Designing a nanobody against the ribonuclease P protein component

The target is the ribonuclease P protein component from the Terrabacteria group: MNRKYSLKKNRDIEKLIQAKHSVGNKYYAIYYQSGDLKIAVSPSRKIKSAVARNYEKRVAKEILRPLLPNLSGITMLLIIKNTVQELSFIEKKDQIEFLIKKIIKEKK

The starting nanobody, numbered sequentially rather than by an antibody scheme: EVKLVESGGGLVQPGGSLRLSCAASGSTGIMRAMGWYRQTPGKQRDLVADIISDGSAYYGDSVKGRFTISRDNTKNTVYLQMNSLKPEDTAVYYCYGVEGSGSTYWGQGTQVTVSS

This is the structural model for those sequences.
């Protein structure tokens, strides 16, 4: 994912969580608000291995990358829950896209 | 347009082996993910396995240890080696691929039948 879309500052991430706009399921949660297109991806600490956490973060970013044209005007934090280790790539894609579709529908 | 073509299905006795292949053509690059679903008549599709471009693979619980998925990125081809086949593995096996754009494509399916 292009680094210009990365949400980096802890203060900005905390504001997202406090804004309380969220969608989620068993596998992922997304906190979001109106703003510049910025994305943070945060794997749960329940994913014990650093290798596994980095893998899930990379997969989530790869799934989000082709969706970026549809996310203009949205700042978001995607939380990866440890249950994603039960899923294949296509299942992760379906779960993330379902949540993104809900966010886009709400903003219309 | 991406086209997926499966091969390698057939009839085999319990305990036997089959190797499925699926080639993607018409893609502008390496498929981000390729994999297999299977469907028994009257049931929803079961995820069998998929593999992403870096070789990382996922297996459904019912096939772990018996099936191996692999891919050849230079040919945009995925393979499924199926060992220790059981009657429960009888299904139509559908290849799928996810292009870099996020678009998902499906093959026509190949029948695998495990029976005495």
């Amino acid at each position: 994912m292009n680094r210009k879309y990365s949400l980096k500052k802890n203060r900005d991430i905390e504001k997202l969580i406090q804004a309380k706009h969220s969608v989620g399921n068993k596998y992922y949660a997304i906190y979001y608000q109106s703003g510049d297109l910025k994305i943070a991806v945060s794997p749960s600490r329940k994913i014990k291995s650093a290798v596994a956490r980095n893998y899930e973060k990379r997969v989530a970013k790869e799934i989000l990358r082709p969706l970026l044209p549809n996310l203009s005007g949205i700042t978001m934090l995607l939380i990866i829950k440890n249950t994603v280790q039960e899923l294949s790539f296509i299942e992760k894609k379906d779960q993330i896209e379902f949540l993104i579709k809900k966010i886009i529908k709400e903003k219309k | 347009e991406v086209k997926l073509v499966e091969s390698g299905g057939g009839l085999v006795q319990p305990g036997g082996s089959l190797r499925l292949s699926c080639a993607a053509s018409g893609s502008t690059g390496i498929m981000r993910a390729m994999g297999w679903y299977r469907q028994t008549p009257g049931k929803q599709r079961d995820l069998v396995a998929d593999i992403i471009s870096d070789g990382s693979a996922y297996y459904g619980d019912s096939v772990k240890g018996r099936f191996t998925i692999s891919r050849d990125n230079t040919k945009n081809t995925v393979y499924l080696q199926m060992n220790s086949l059981k009657p429960e593995d009888t299904a139509v096996y559908y290849c799928y691929g996810v292009e870099g754009s996020g678009s998902t494509y499906w093959g026509q399916g190949t029948q695998v039948t495990v029976s005495s």

All structures and binding outcomes here are computed predictions, not laboratory measurements.

1. We begin with three nanobody substitutions: S56Y and Y58L in CDR2, and G100R in CDR3. Ser56 rests against target Tyr55, Tyr58 lies along target Glu86, Leu87 and Ser88 and hydrogen-bonds to the Glu86 backbone, and Gly100 grazes target Pro66. The variant ranks lower than the starting design, which remains our baseline. The model cannot place it reliably, so we have no new contacts to tell us which change matters.

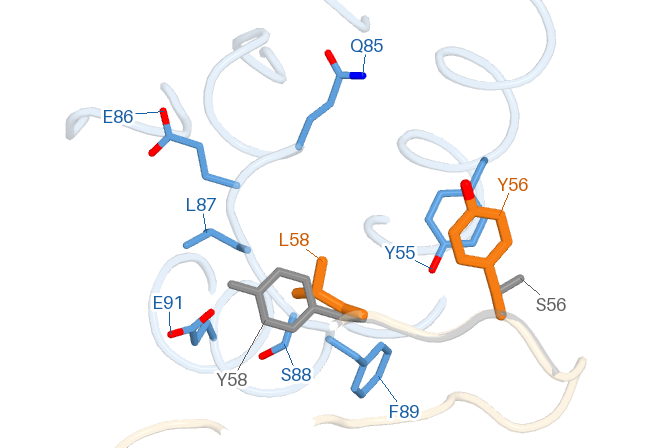
Y58L and S56Y overlaid on the baseline pose near target Tyr55, Glu86 and Ser88, with old side chains gray, new ones orange and target residues blue. Dashes in these pictures mark polar contacts in a single prediction; the discussion ignores those that don't recur across predictions.

2. Next come D54E and Y58H in CDR2, with V98I in CDR3. Asp54 forms a salt bridge with target Arg58, binder Tyr58 covers target Glu86 through Ser88, and Val98 meets target Phe89 and Lys93. Predicted affinity decreases. No dependable binding geometry emerges, so even fairly conservative substitutions can be costly in combination.

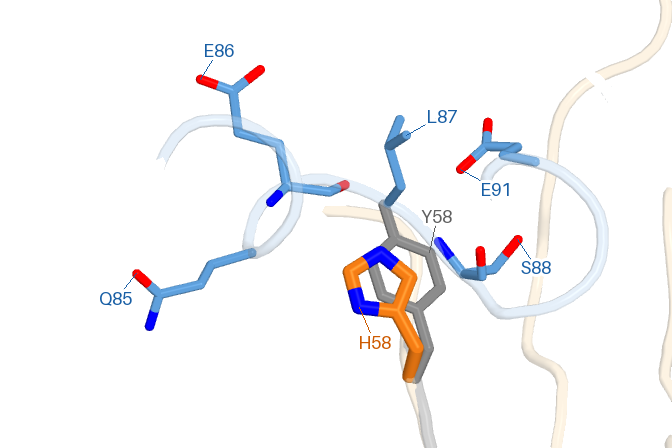
Y58H overlaid on the baseline pose beside target Glu86, Leu87 and Ser88.

3. Consider A33M alone, at a CDR1 alanine that sits against target Phe89. This substitution is predicted to be harmful. The variant's position on the target is uncertain, but a reasonable inference is that the space beside the ring fits a methyl group and not methionine's longer chain.

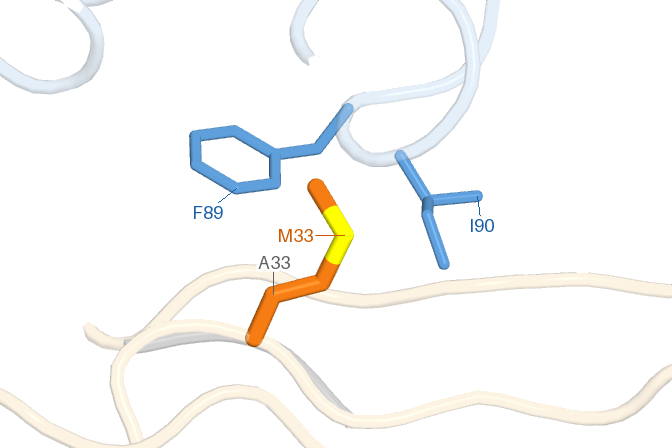
A33M overlaid on the baseline pose near target Phe89 and Ile90.

4. Now each CDR receives a substitution: R32G, S53R and G102H. Arg32 pairs with target Glu62 and touches Phe89, while lying near the target's like-charged Arg65. Ser53 has no stable partner, and the Gly102 backbone hydrogen-bonds to target Lys93. The variant ranks higher and becomes the baseline. Arg53 takes over the Glu62 salt bridge, although it too lies against Arg65, and binder Ile52 gains contact with target Val59. Gly32 only brushes Glu62, and His102 scarcely reaches target Lys93 and Glu97. Position 53 may be a better place from which to reach Glu62, though the three changes are not separated here.

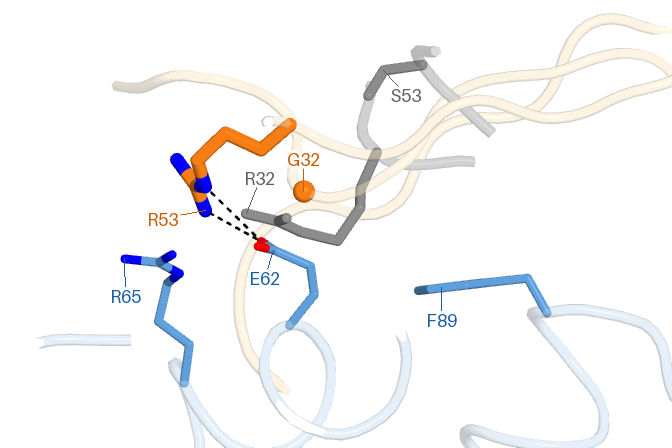
R32G and S53R with target Glu62, Arg65 and Phe89.

5. S56D and A57T alter neighbors in CDR2, where Ser56 leans on target Tyr55 and Ala57 just reaches the same ring. By the model, this variant is less likely to bind. Asp56 trades Tyr55 for a salt bridge with target Arg58, while Thr57 stays peripheral. Binder Tyr37 gains contact with target Ser88, but binder Ile52 loses target Val59. Perhaps the added charge pair cannot repay the lost packing.

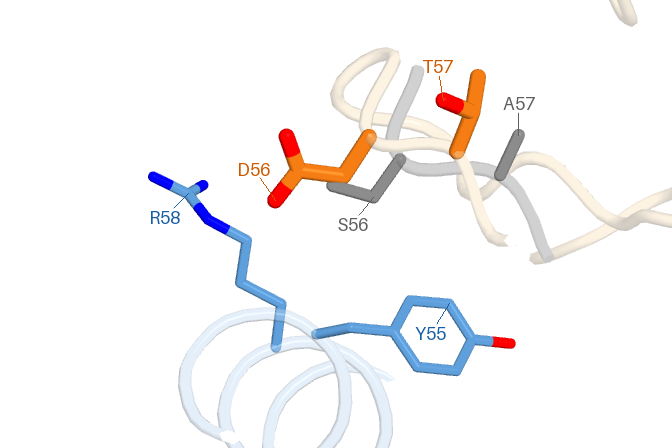
S56D and A57T with target Tyr55 and Arg58.

6. Take G32K together with I52V. Gly32 hardly contacts target Glu62, whereas Ile52, in CDR2, nestles among target Arg58, Val59 and Phe89. The result is expected to be a much weaker binder, and it has no well-defined complex. Valine may underfill the space that isoleucine occupies, lysine may crowd position 32, or both.

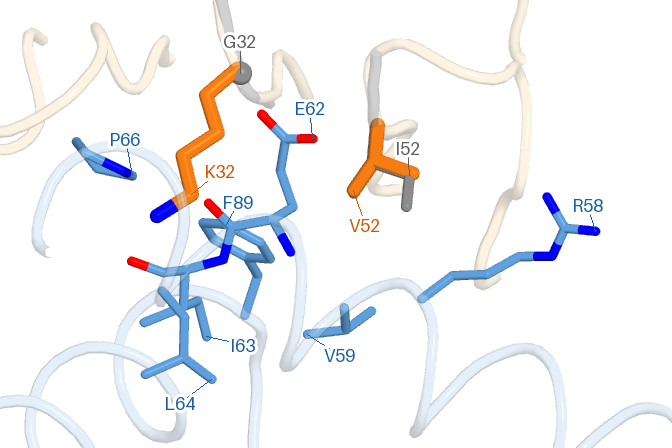
I52V and G32K overlaid on the baseline pose near target Val59, Glu62 and Phe89.

7. R53E reverses a charge in CDR2, and S103K adds one in CDR3. Arg53 lies against target Glu62 and Arg65, forming a salt bridge with the former, while Ser103 makes no lasting contact. Predicted affinity decreases sharply. Without a trustworthy structure we can only suspect repulsion between the new Glu53 and target Glu62, and the lysine may contribute too.

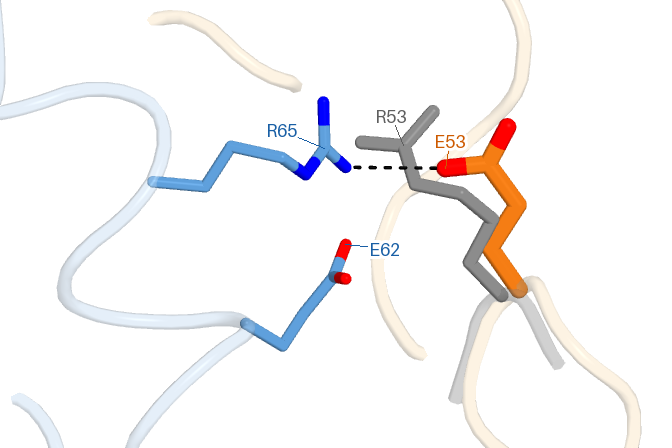
R53E with target Glu62 and Arg65.

8. Y58G removes an aromatic side chain from CDR2. In the current baseline, this tyrosine rests on target Tyr55 rather than on its original partners. The substitution is predicted to be helpful, and we carry it forward. Gly58 only skims Tyr55, but binder Leu47 now contacts target Ser88, and binder Asp50 hydrogen-bonds to the backbone of target Phe89. The starting design has both contacts, so removing the ring plausibly lets this face settle back against the target.

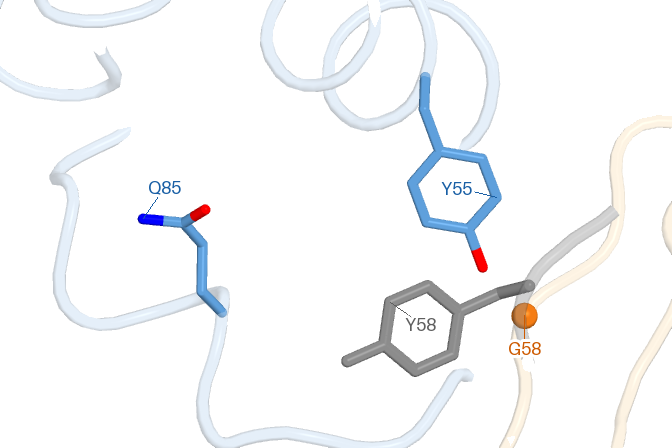
Y58G with target Tyr55 and Gln85.

9. Here we combine G32P, I52Y and G58Y. The two glycines lightly touch target Glu62 and Tyr55, respectively, and Ile52 contacts target Arg58, Val59, Glu62 and Phe89. This variant ranks far lower, with no reliable placement. It undoes the previous gain, and it may also suffer from an oversized ring at 52 or from proline restricting the CDR1 backbone.

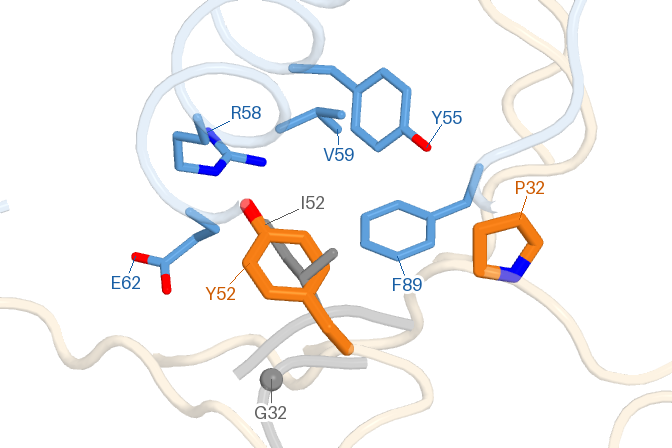
I52Y and G32P with target Arg58, Val59, Glu62 and Phe89.

10. D50E lengthens an acidic side chain in CDR2, while T104V swaps a hydroxyl for a methyl in CDR3. Asp50 touches target Phe89 and hydrogen-bonds to its backbone, and Thr104 grazes target Ile90 and Lys93. Predicted affinity increases, and both substitutions join the baseline. Glu50 keeps the Phe89 interactions and also reaches target Ser88, while Val104 sits against Ile90. Longer reach and a better hydrophobic match are both plausible reasons, and we cannot divide the credit.

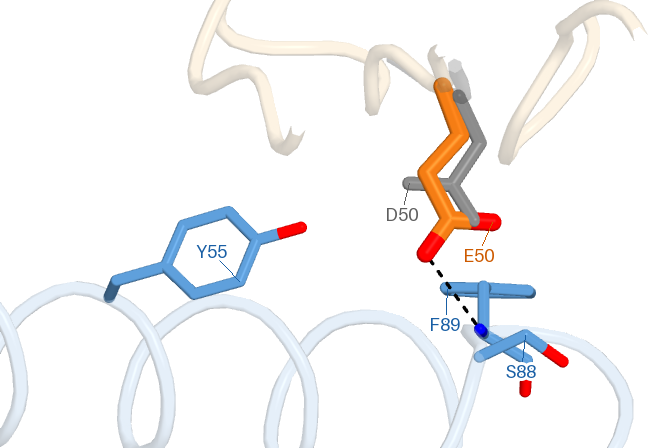
D50E with target Tyr55, Ser88 and Phe89.

11. The next variant carries D54S and S56N in CDR2, and S101Y in CDR3. Asp54 makes its salt bridge with target Arg58, Ser56 hydrogen-bonds to that arginine and touches target Tyr55, and Ser101 meets target Pro66 and Leu67. The combination is predicted to be very harmful. Ser54 hardly reaches Arg58, Asn56 holds Arg58 but leaves Tyr55, and binder Ile52 loses target Glu62. Tyr101 keeps the serine's partners and adds a backbone hydrogen bond to target Lys93. The lost salt bridge and packing probably outweigh that addition.

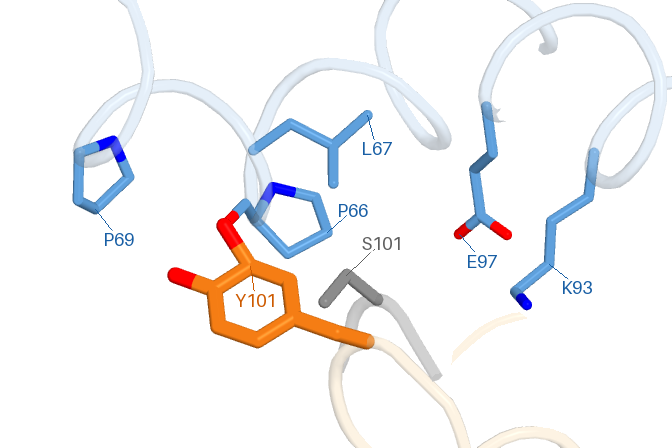
S101Y with target Pro66, Leu67 and Lys93.

12. Now consider G32I, E50F and I52S. Gly32 brushes target Glu62, Glu50 engages target Ser88 and Phe89, and Ile52 spans target Arg58, Val59, Glu62 and Phe89. The model finds this variant far less likely to bind and gives it no clear orientation. Phenylalanine's side chain cannot replace glutamate's hydrogen bond, serine offers little nonpolar surface, and isoleucine adds bulk at 32. Any of these could contribute.

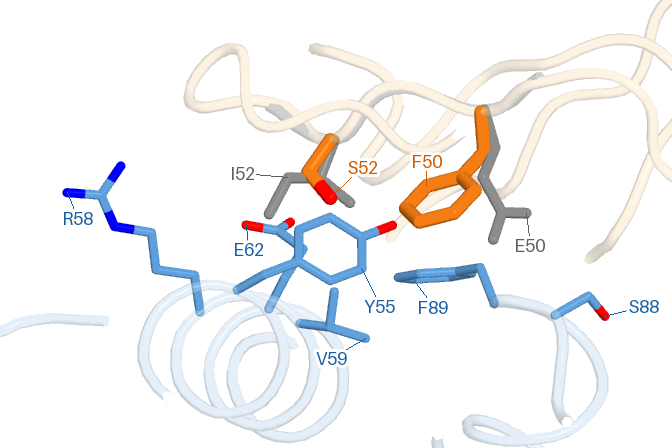
I52S and E50F overlaid on the baseline pose near target Val59, Ser88 and Phe89.

13. G32R, by itself, restores the original CDR1 arginine where glycine makes only glancing contact with target Glu62. Predicted affinity decreases steeply. Arg32 forms a salt bridge with Glu62, hydrogen-bonds to its backbone and touches target Phe89, but sits near target Arg65. Binder Glu50 gains a hydrogen bond to target Tyr55, and binder Val98 reaches target Ile90. Meanwhile, binder Tyr37, Ile52 and Ser101 lose target Ile90, Glu62 and Pro66, respectively. The likely lesson is that attractive local contacts can come at too high a price in charge repulsion and disturbed packing elsewhere.

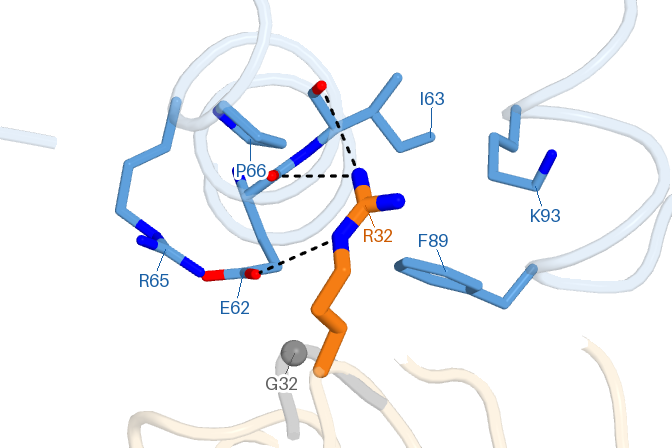
G32R with target Glu62, Arg65 and Phe89.

14. I52V and R53K in CDR2 arrive with Y96A in CDR3. Ile52 sits among target Arg58, Val59, Glu62 and Phe89, Arg53 pairs with Glu62, and Tyr96 lies against target Ile90. The variant ranks much lower, and its binding geometry is unresolved. All three side chains shrink, so lost reach and nonpolar contact are a reasonable guess.

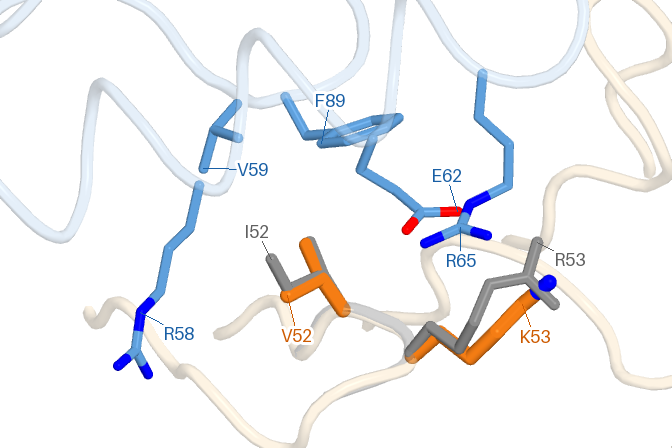
I52V and R53K overlaid on the baseline pose near target Val59, Glu62 and Arg65.

15. Next we have A33L, I52K and A57V. Ala33 touches target Phe89, Ile52 fits between that ring and target Arg58, Val59 and Glu62, and Ala57 skims target Tyr55. A far weaker binder is expected, and no convincing complex appears. Leucine may crowd Phe89, as we suspect for methionine, while lysine would bring a charge into a partly nonpolar site beside Arg58.

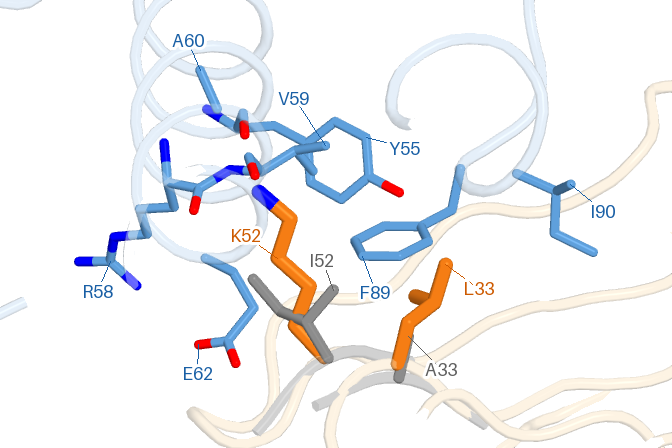
I52K and A33L overlaid on the baseline pose near target Arg58, Val59 and Phe89.

16. G58D puts a carboxylate on the CDR2 glycine that just reaches target Tyr55. This single change is predicted to be strongly harmful. There are no dependable contacts to explain why. Glycine also outranks tyrosine here, so the position may need either empty space or glycine's backbone freedom.

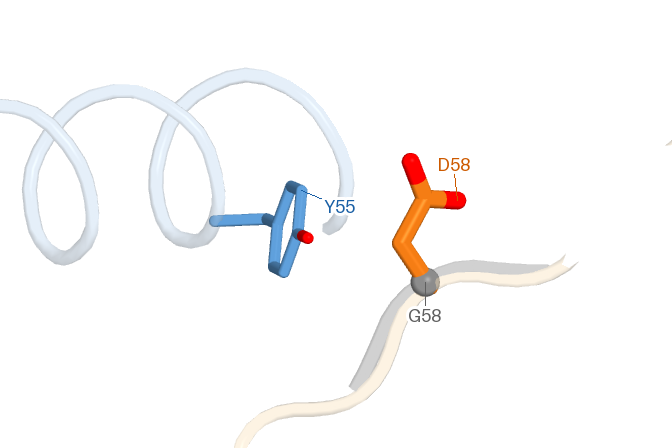
G58D overlaid on the baseline pose beside target Tyr55.

17. A33Q, E50Q and V104L change one residue in each CDR. Ala33 rests on target Phe89, Glu50 contacts target Ser88 and hydrogen-bonds to the Phe89 backbone, and Val104 meets target Ile90. Binding becomes much less likely, by the model, and the variant cannot be positioned with confidence. Extra bulk at 33 or 104 may spoil the fit, and neutral glutamine may accept the backbone hydrogen bond less well than glutamate.

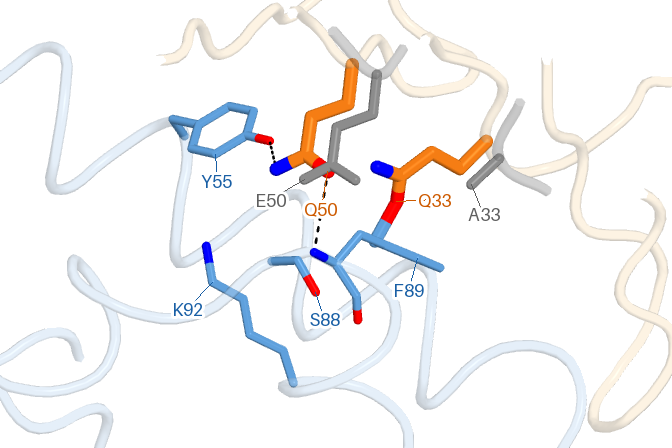
E50Q and A33Q with target Tyr55, Ser88 and Phe89.

The best design overall is variant 10, which carries R32G, D50E, S53R, Y58G, G102H and T104V. It ranks far higher than the starting nanobody, and its interface is predicted with confidence.

Its sequence is: EVKLVESGGGLVQPGGSLRLSCAASGSTGIMGAMGWYRQTPGKQRDLVAEIIRDGSAGYGDSVKGRFTISRDNTKNTVYLQMNSLKPEDTAVYYCYGVEGSHSVYWGQGTQVTVSS

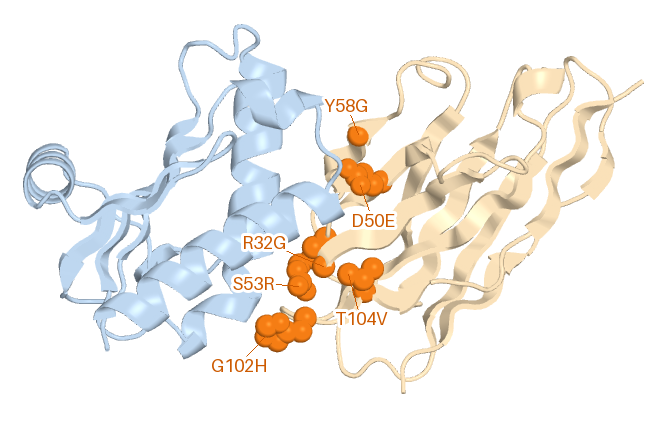
The whole final complex, with the target pale blue, the binder pale orange and side chains that differ from the start as orange spheres.

So what does this target want from a binder? The predictions favor a close, largely nonpolar fit around target Phe89 and Ile90. Binder Ala33, Ile52 and Val98 surround Phe89, while Tyr96, Val104 and the framework residues Tyr37 and Trp106 gather around Ile90. At the edge of this patch, binder Glu50 accepts a hydrogen bond from the Phe89 backbone, and target Ser88 hydrogen-bonds with binder Tyr37 and touches binder Leu47.

Along the target's helical surface from Tyr55 to Leu67, the predictions favor well-placed complementary charges: binder Arg53 for target Glu62, and binder Asp54 for target Arg58. The branched, hydrophobic Ile52 links this surface to the Phe89 patch. Small binder residues cover the ends, with Ser56 at target Tyr55 and Arg58, and Ser101 at target Pro66 and Leu67.

Just as much, the predictions favor leaving room, with glycine at binder positions 32 and 58 and alanine at 33. Single substitutions argue directly against arginine at 32, methionine at 33, and tyrosine or aspartate at 58. Replacing Ile52 or giving up either salt bridge also looks unfavorable, though that evidence comes only from combined changes. Finally, the predictions caution against adding a salt bridge when it costs packing elsewhere in the interface.